Mutating a minibinder against a DUF4398 domain-containing protein

The target is a DUF4398 domain-containing protein from Gammaproteobacteria.

Target sequence: MLNSVKPHWRALSLPALLTMMFIALPGCSSTPKPVAEMSAAETALNSAENEDATKHAPVRMDRARQKMKQAKLELAKENYESAKRLAEEAQADAELAKAITAKAEADRAVSELENSIKVLREEIMRARKRQ

Starting binder sequence: GESIIDFIEEKLDKMMKSIKTLRKLAEKLDKDDDDDDDDDDDDGDDSYFFADMKTMISMLKFNIAVLREFFRKSQDGDGDDEEIKKEAKVIKDN

The two are predicted to dock like this:
Amino acid sequence: MLNSVKPHWRALSLPALLTMMFIALPGCSSTPKPVAEMSAAETALNSAENEDATKHAPVRMDRARQKMKQAKLELAKENYESAKRLAEEAQADAELAKAITAKAEADRAVSELENSIKVLREEIMRARKRQ
Amino acid sequence: GESIIDFIEEKLDKMMKSIKTLRKLAEKLDKDDDDDDDDDDDDGDDSYFFADMKTMISMLKFNIAVLREFFRKSQDGDGDDEEIKKEAKVIKDN
Repeated sequence: MLNSVKPHWRALSLPALLTMMFIALPGCSSTPKPVAEMSAAETALNSAENEDATKHAPVRMDRARQKMKQAKLELAKENYESAKRLAEEAQADAELAKAITAKAEADRAVSELENSIKVLREEIMRARKRQ
Repeated sequence: GESIIDFIEEKLDKMMKSIKTLRKLAEKLDKDDDDDDDDDDDDGDDSYFFADMKTMISMLKFNIAVLREFFRKSQDGDGDDEEIKKEAKVIKDN
């Protein structure tokens, strides 16, 4: 002799399970795809390459390129927070490489100016001795 | 002849002062390696700052080349003082 069962209880359990699945989707932090940060990093890297920064700051340029490569890999994995951070670091390294390059070129140009003046003064001094 | 050489040396001295100013500006680019300078109020004009340095360097380069040619002409005995004075005025802006 079997006791009656509560079939409506089984029907309620299926909706409760589906509701638990919706609740178990945590952590919708608004982490947008970092399109702007990726674009800014690419632009900074291209600018640094065009200014010949690899010649003057090879370690910084290599670091920037590696971080950009890693940012693209994290982007493909949809790891947007990591991709954003790596892109921002790549941009910072590229901008620093440009600054190092500009300073190195300025220092060289200043030294060349000084040497040109020195050479001209020596020529003048020799001309004075012949008078 | 001696007044021309004195003019050239005066212009070289002025150019050396400008070059010392360029060195001081370039040294300020290294200050960002050290955070003990807690003043970040430099306005972020680094791109314009480098463009101004490039302009000054180009002007000095041109003026040295003109001054060298001016000296060479004076040594070759051309002796046209009015032409020499005209070329010297090109150097005035520095």

All structures and binding outcomes here are computational estimates, and none has been measured.

1. The first mutant is D13->W/R23->L, in the binder's first helix. D13 forms a salt bridge with target R121, while R23 lies against target V110, hydrogen-bonds to S111 and pairs with E114. With these mutations included, the binder is predicted to fall far short of the running best, here the starting design. No reliable bound structure emerges. Replacing two charge pairs with hydrophobic groups may be the cause, though neither mutation is tested alone.

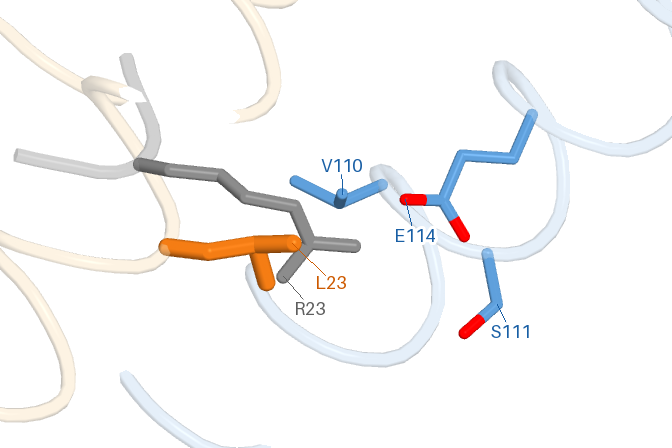
R23->L beside target V110, S111 and E114, with the old side chain gray, the new one orange and target residues blue. Each close-up shows one of several predicted models, with close polar atoms joined by dashes; some don't hold up in repeat predictions, and the text doesn't count them.

2. I64->M alters a second-helix residue that rests against target L113, S116 and I117. The predicted effect on binding is favorable, and the mutant becomes the running best. M64 contacts target S116, I117 and now L120, while binder M15 gains target I117 and binder I57 shifts from target L113 to A106. The longer, unbranched side chain probably fits this hydrophobic stretch better.

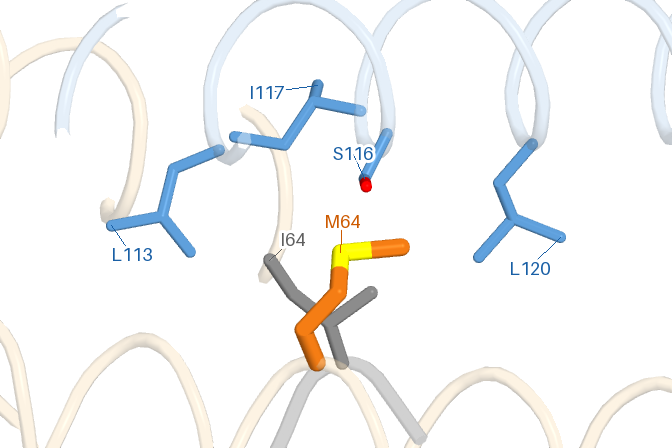
I64->M with target L113, S116, I117 and L120.

3. E9->D shortens a first-helix acid that touches target I124 and pairs with R128. In the prediction, this mutant and the running best bind about the same, so E9 stays. D9 loses target I124 but forms salt bridges with both R121 and R128. Either acid seems able to serve these arginines.

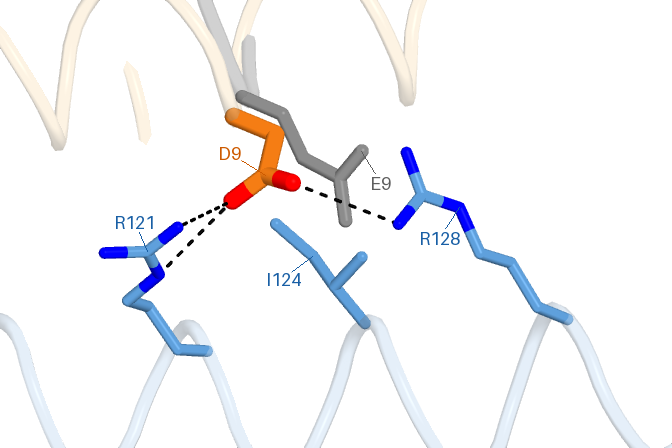
E9->D with target R121, I124 and R128.

4. The next mutant is M16->Q/R23->K/D30->Q/M64->I. M16 contacts target I117, R23 meets V110 and E114, D30 pairs with K103, and M64 covers S116, I117 and L120. The modelled binder grips the target about as well as the running best, which is retained. K23 preserves the arginine's contacts, Q30 touches target K103 without a salt bridge, Q16 only grazes the target, and I64 loses target L120. Since methionine at 64 helped on its own, another mutation may offset its removal, but the contacts do not show which.

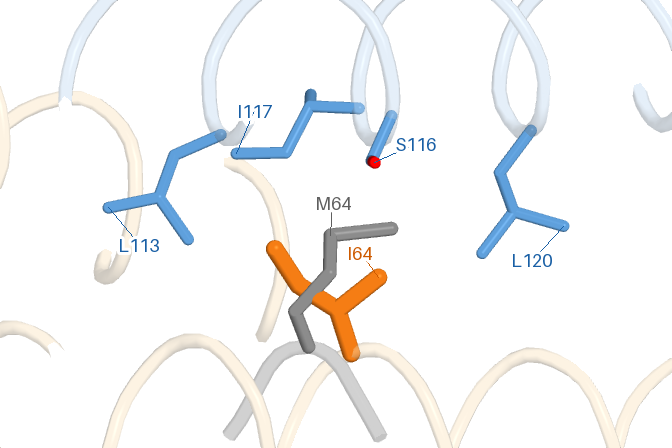
M64->I with target L113, S116, I117 and L120.

5. E2->K/Q75->E changes the edges of the interface, where E2 brushes target Q131 and Q75 brushes A127 and R130. Benchmarked against the running best, the mutant ranks about equally for predicted binding and is set aside. K2 makes no lasting contact, while E75 gains a salt bridge with target R130. Such a peripheral pair may add little because water competes for both charges.

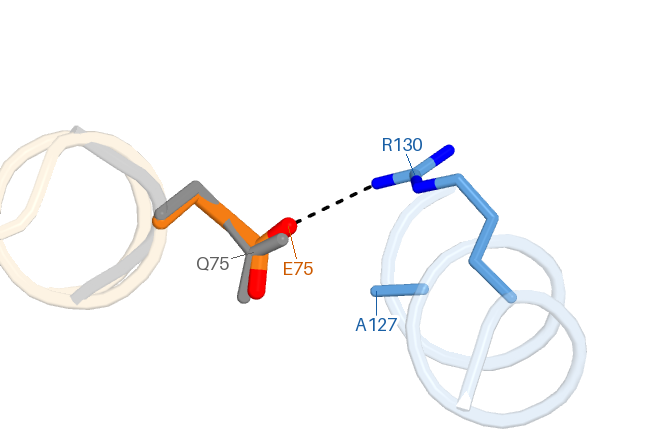
Q75->E with target A127 and R130.

6. In R23->K/L60->P/E69->R/Q75->M, R23 starts out contacting target V110 and E114, and L60 contacts L113. E69 has no regular partner, and Q75 skims target A127 and R130. What this combination does is sharply reduce predicted binding, so it is dropped. The complex cannot be modelled with confidence. Proline is the likeliest cause, since it lacks the backbone NH needed to continue the second helix, whereas K23 was tolerated in mutant 4.

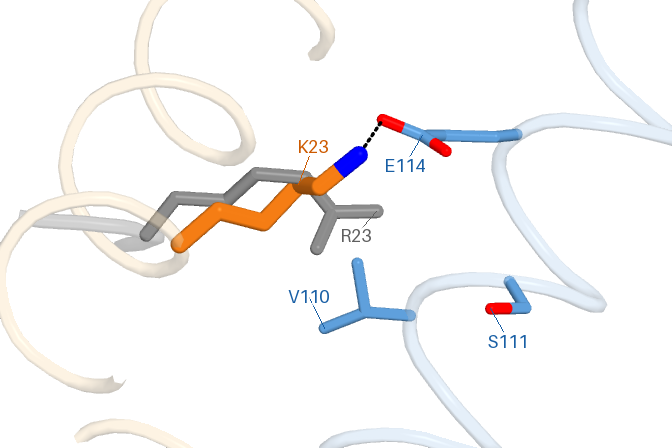
R23->K with target V110, S111 and E114.

7. D6->Q neutralizes a first-helix residue that pairs with target R128. With this mutation, the binder is expected to track the running best closely, and D6 is kept. Q6 has no persistent target contact, and binder I8 loses target I124. The salt bridge appears dispensable, perhaps because binder E9 also pairs with that arginine.

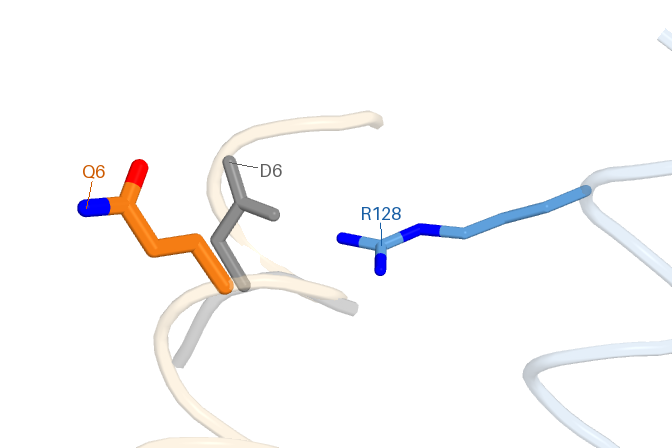
D6->Q with target R128.

8. D6->H/I19->M/D30->S/K61->G spans both helices. D6 and D30 pair with target R128 and K103 respectively, I19 contacts L113 and E114, and K61 lies against L113. The computed effect on binding is unfavorable, and the running best stands. Both salt bridges vanish, M19 adds target V110, and G61 scarcely reaches L113. Each bridge has been lost before without evident cost, so suspicion falls on helix-destabilizing glycine or the longer side chain at 19.

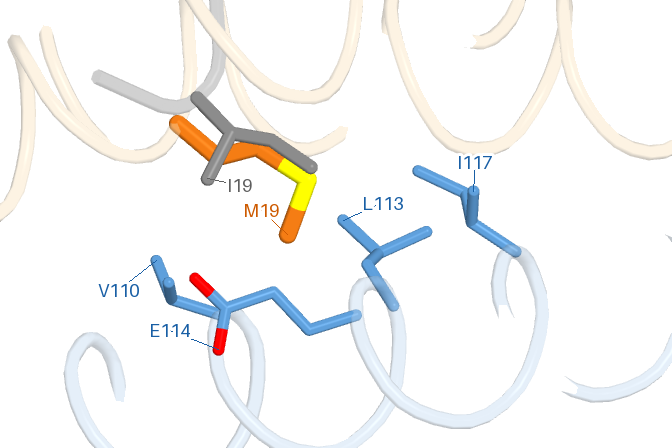
I19->M with target V110, L113, E114 and I117.

9. R23->K/R68->Q replaces two arginines. R23 touches target V110 and pairs with E114, while R68 hydrogen-bonds to the backbone of S116 and pairs with E123. Set against the running best, this mutant is predicted to bind tighter, and it takes over. K23 keeps the same partners, but Q68 merely grazes target S116 and L120. Elsewhere, binder I19 gains target V110 and binder L29 gains A102 and K103, although binder I57 and K61 lose contacts. The helices may seat slightly differently, but the contacts do not clearly explain the gain.

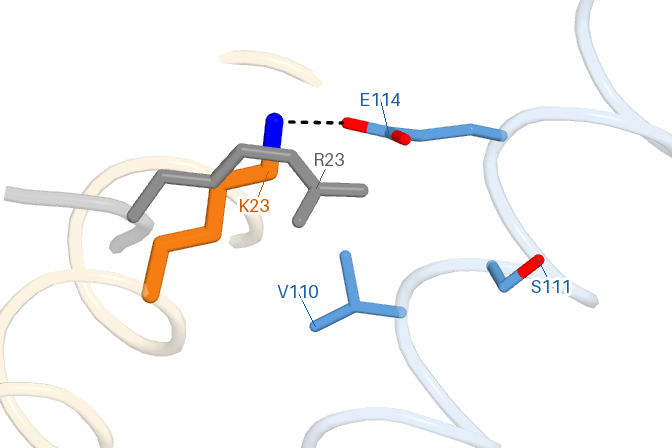
R23->K with target V110, S111 and E114.

10. I5->V/L12->I/I57->Y/L60->E changes four hydrophobic residues. I5 lightly touches target I124 and R128, L12 contacts I117 and L120, I57 covers A106 and A109, and L60 meets L113. The binder is predicted to grip the target far worse, and the mutations are discarded. I12 loses target I117, Y57 leaves A106 for L113 and a hydrogen bond to E112, and E60 sets a charge against L113. Binder I19, D30 and F50 also lose contacts. A bulky ring facing alanines and an acid facing leucine are both plausible causes.

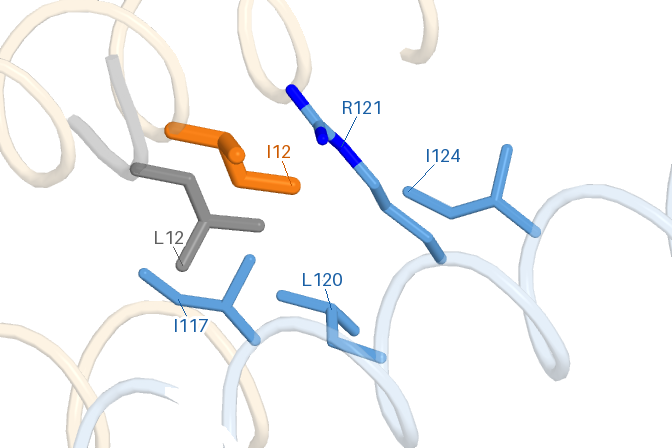
L12->I with target I117, L120, R121 and I124.

11. In I5->L/A26->K/I57->V/M64->I, I5 begins by skimming target I124 and R128, and A26 by skimming K103, A106 and D107. I57 covers target A106 and A109, and M64 spans L113, S116, I117 and L120. The mutant ranks far below the running best for predicted binding and is not kept. L5 makes firmer contact and K26 pairs with target D107, but V57 loses A106 and I64 loses S116 and L120. Thinner packing along the second helix may outweigh the new salt bridge, though no single mutation can be blamed.

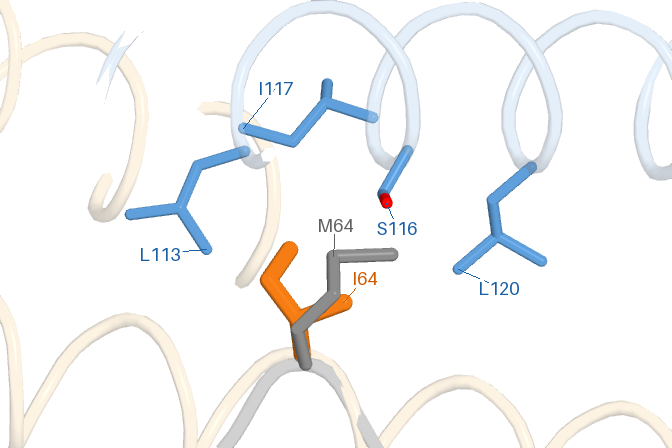
M64->I with target L113, S116, I117 and L120.

12. I57->Y is now made alone, at the residue covering target A106 and A109. It greatly reduces predicted binding, so I57 stays. Y57 touches target A109 and V110, while binder I19 and L22 both lose V110 and binder F50 loses K98. The ring probably exceeds the room over the two alanines and displaces the neighboring packing. This mutation could account for much of the loss in mutant 10.

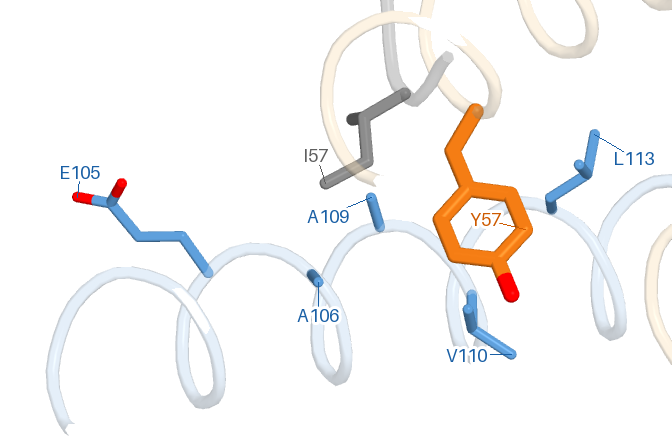
I57->Y with target E105, A106, A109, V110 and L113.

13. The next mutant is I19->V/D30->Q/D33->I/K54->R. I19 contacts target V110, L113 and E114, and D30 pairs with K103. D33 has no stable partner, and K54 only brushes target E51 and E105. With these mutations, the binder is predicted to outbind the running best, and all four are carried forward. V19 keeps the same partners, and Q30 stays against target K103 without the charge pair. I33 reaches target L96, A99 and I100, while R54 forms salt bridges with E51 and E105, although binder K23 loses its bridge to E114. The added hydrophobic patch and the arginine's two acidic partners are likely contributors, but neither is isolated.

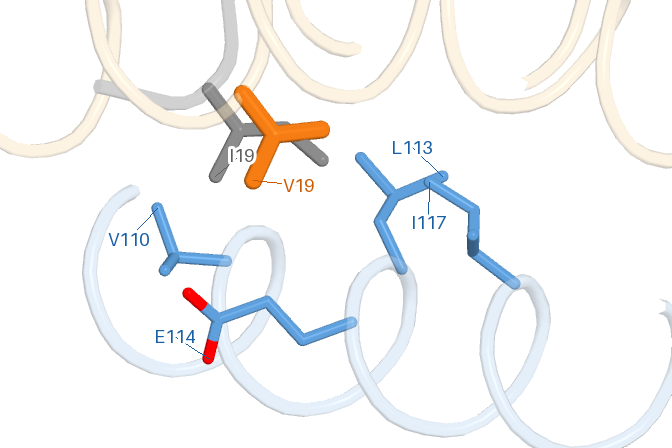
I19->V with target V110, L113, E114 and I117.

14. E9->D is repeated on the new running best, where E9 still touches target I124 and pairs with R128. Its computed effect on binding is essentially nil, and E9 remains. D9 keeps the bridge to target R128 and loses I124. As in mutant 3, the length of the acid seems to matter little.

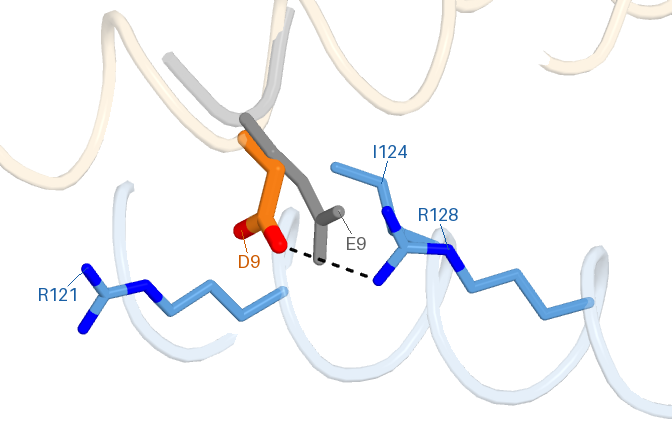
E9->D with target R121, I124 and R128.

15. In V19->H/D40->H/S47->N/F50->L, V19 starts against target V110, L113 and E114, and F50 against K98, A99 and A102. D40 lies in a loop without a steady partner, and S47 grazes target K98. Compared with the running best, the mutant is predicted to bind more weakly and is dropped. H19 hydrogen-bonds to the backbone of target V110 but loses L113, and L50 retains only A102. H40 and N47 add little. Lost hydrophobic contact at 19 or 50 may outweigh the hydrogen bond.

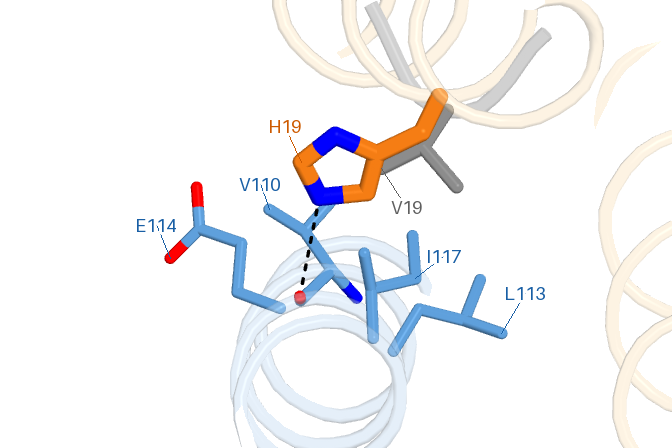
V19->H with target V110, L113, E114 and I117.

16. K23->V/A26->W/M64->H/F71->Y runs along much of the interface. K23 touches target V110 and A26 touches K103. M64 spans target L113, S116, I117 and L120, and F71 covers L120, E123, I124 and A127. The binder is expected to grip the target far worse, and the running best is unchanged. No dependable complex is obtained, so the cause is uncertain. Tryptophan may be too large at 26, and histidine and tyrosine bring polar groups to largely hydrophobic surfaces.

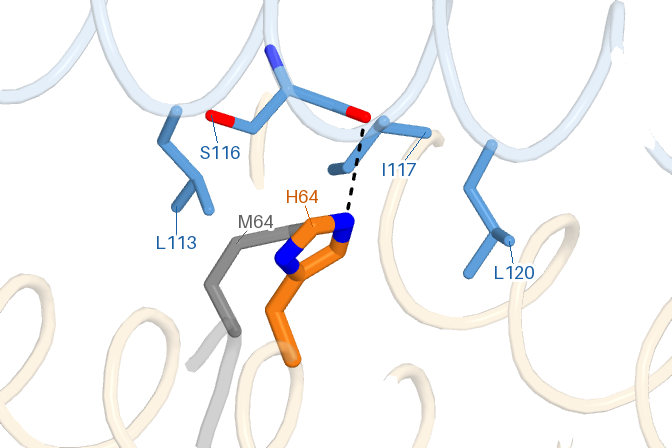
M64->H with target L113, S116, I117 and L120.

17. I5->L/D6->K changes the start of the first helix, where I5 contacts target I124 and R128 and D6 pairs with R128. The mutant ranks about level with the running best for predicted binding and is not adopted. L5 keeps target I124, K6 only brushes R128, and binder I8 gains target L120. Even charge reversal is tolerated, which again suggests that the bridge from position 6 adds little.

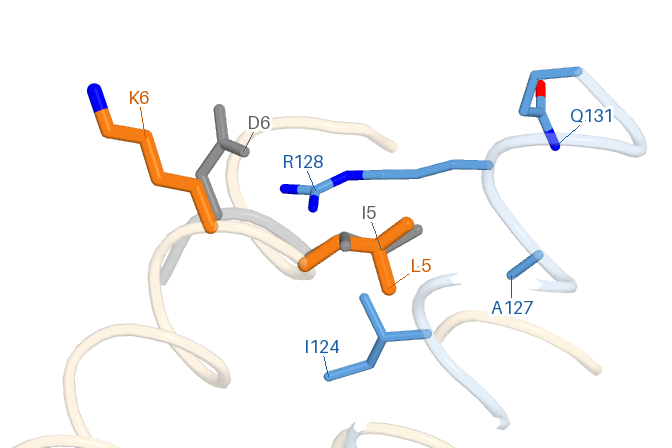
I5->L/D6->K with target I124, A127, R128 and Q131.

18. In I5->L/A26->I/F50->V/L60->V, I5 initially contacts target I124 and R128, A26 meets K103, F50 covers K98, A99 and A102, and L60 meets L113. The combination leaves predicted binding about as it was and is set aside. L5 adds target A127, I26 adds A106, D107 and V110, and V60 keeps L113. However, V50 retains only target A102, and binder V19 loses V110 and L113. Gains and losses may cancel, and a smaller residue at 50 is not necessarily costly.

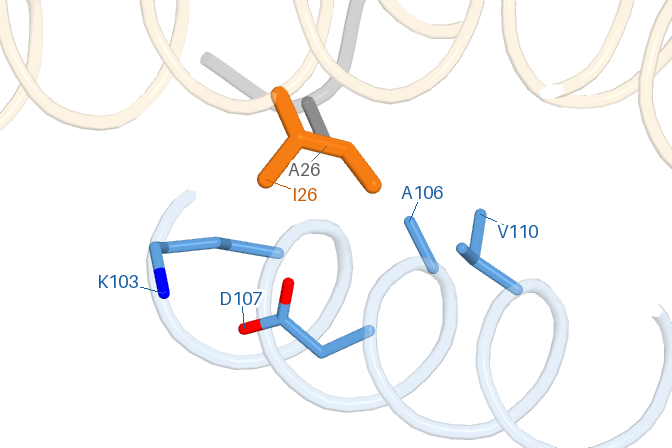
A26->I with target K103, A106, D107 and V110.

The best design overall is mutant 13, which carries I19->V/R23->K/D30->Q/D33->I/K54->R/I64->M/R68->Q. It is predicted to bind far better than the starting design, with a confidently modelled interface.

Final binder sequence: GESIIDFIEEKLDKMMKSVKTLKKLAEKLQKDIDDDDDDDDDDGDDSYFFADMRTMISMLKFNMAVLQEFFRKSQDGDGDDEEIKKEAKVIKDN

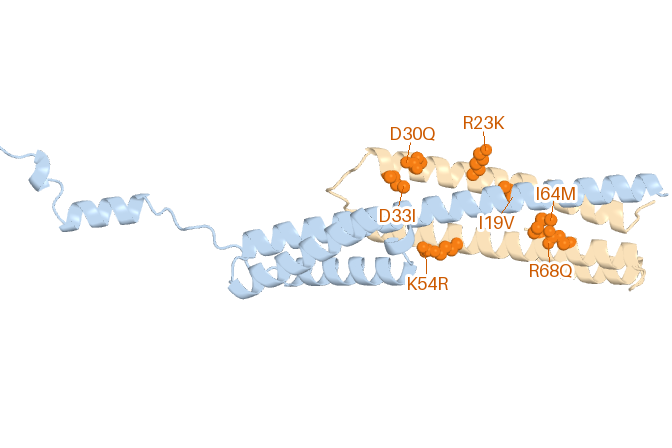
The whole final complex, with the target pale blue, the binder pale orange and side chains that differ from the start as orange spheres.

The predictions favor two intact binder helices laying nonpolar side chains along the target's helical face from L96 to A127. The clearest preferences are methionine at binder position 64, against target L113, S116, I117 and L120, and isoleucine rather than tyrosine at 57, over target A106 and A109. Binder L12, L60 and F71 continue this packing, and a compact aliphatic residue such as valine appears to suit position 19, beside target V110 and L113. At one end, the favored design combines binder I33 against target L96, A99 and I100 with binder R54 between target E51 and E105, although these arrived together with other mutations.

Peripheral charges are more negotiable in these predictions. Position 9 accepts either acid opposite target R128, position 23 accepts lysine or arginine, and salt bridges from 6, 30, 68 and 75 appear optional. The predictions argue most directly against a bulky ring at 57. On the weaker evidence of combined mutations, they also disfavor proline or glycine within the second helix, polar or charged groups at 60 and 64, larger residues at 19, tryptophan at 26, and hydrophobic replacements for the charges at 13 and 23.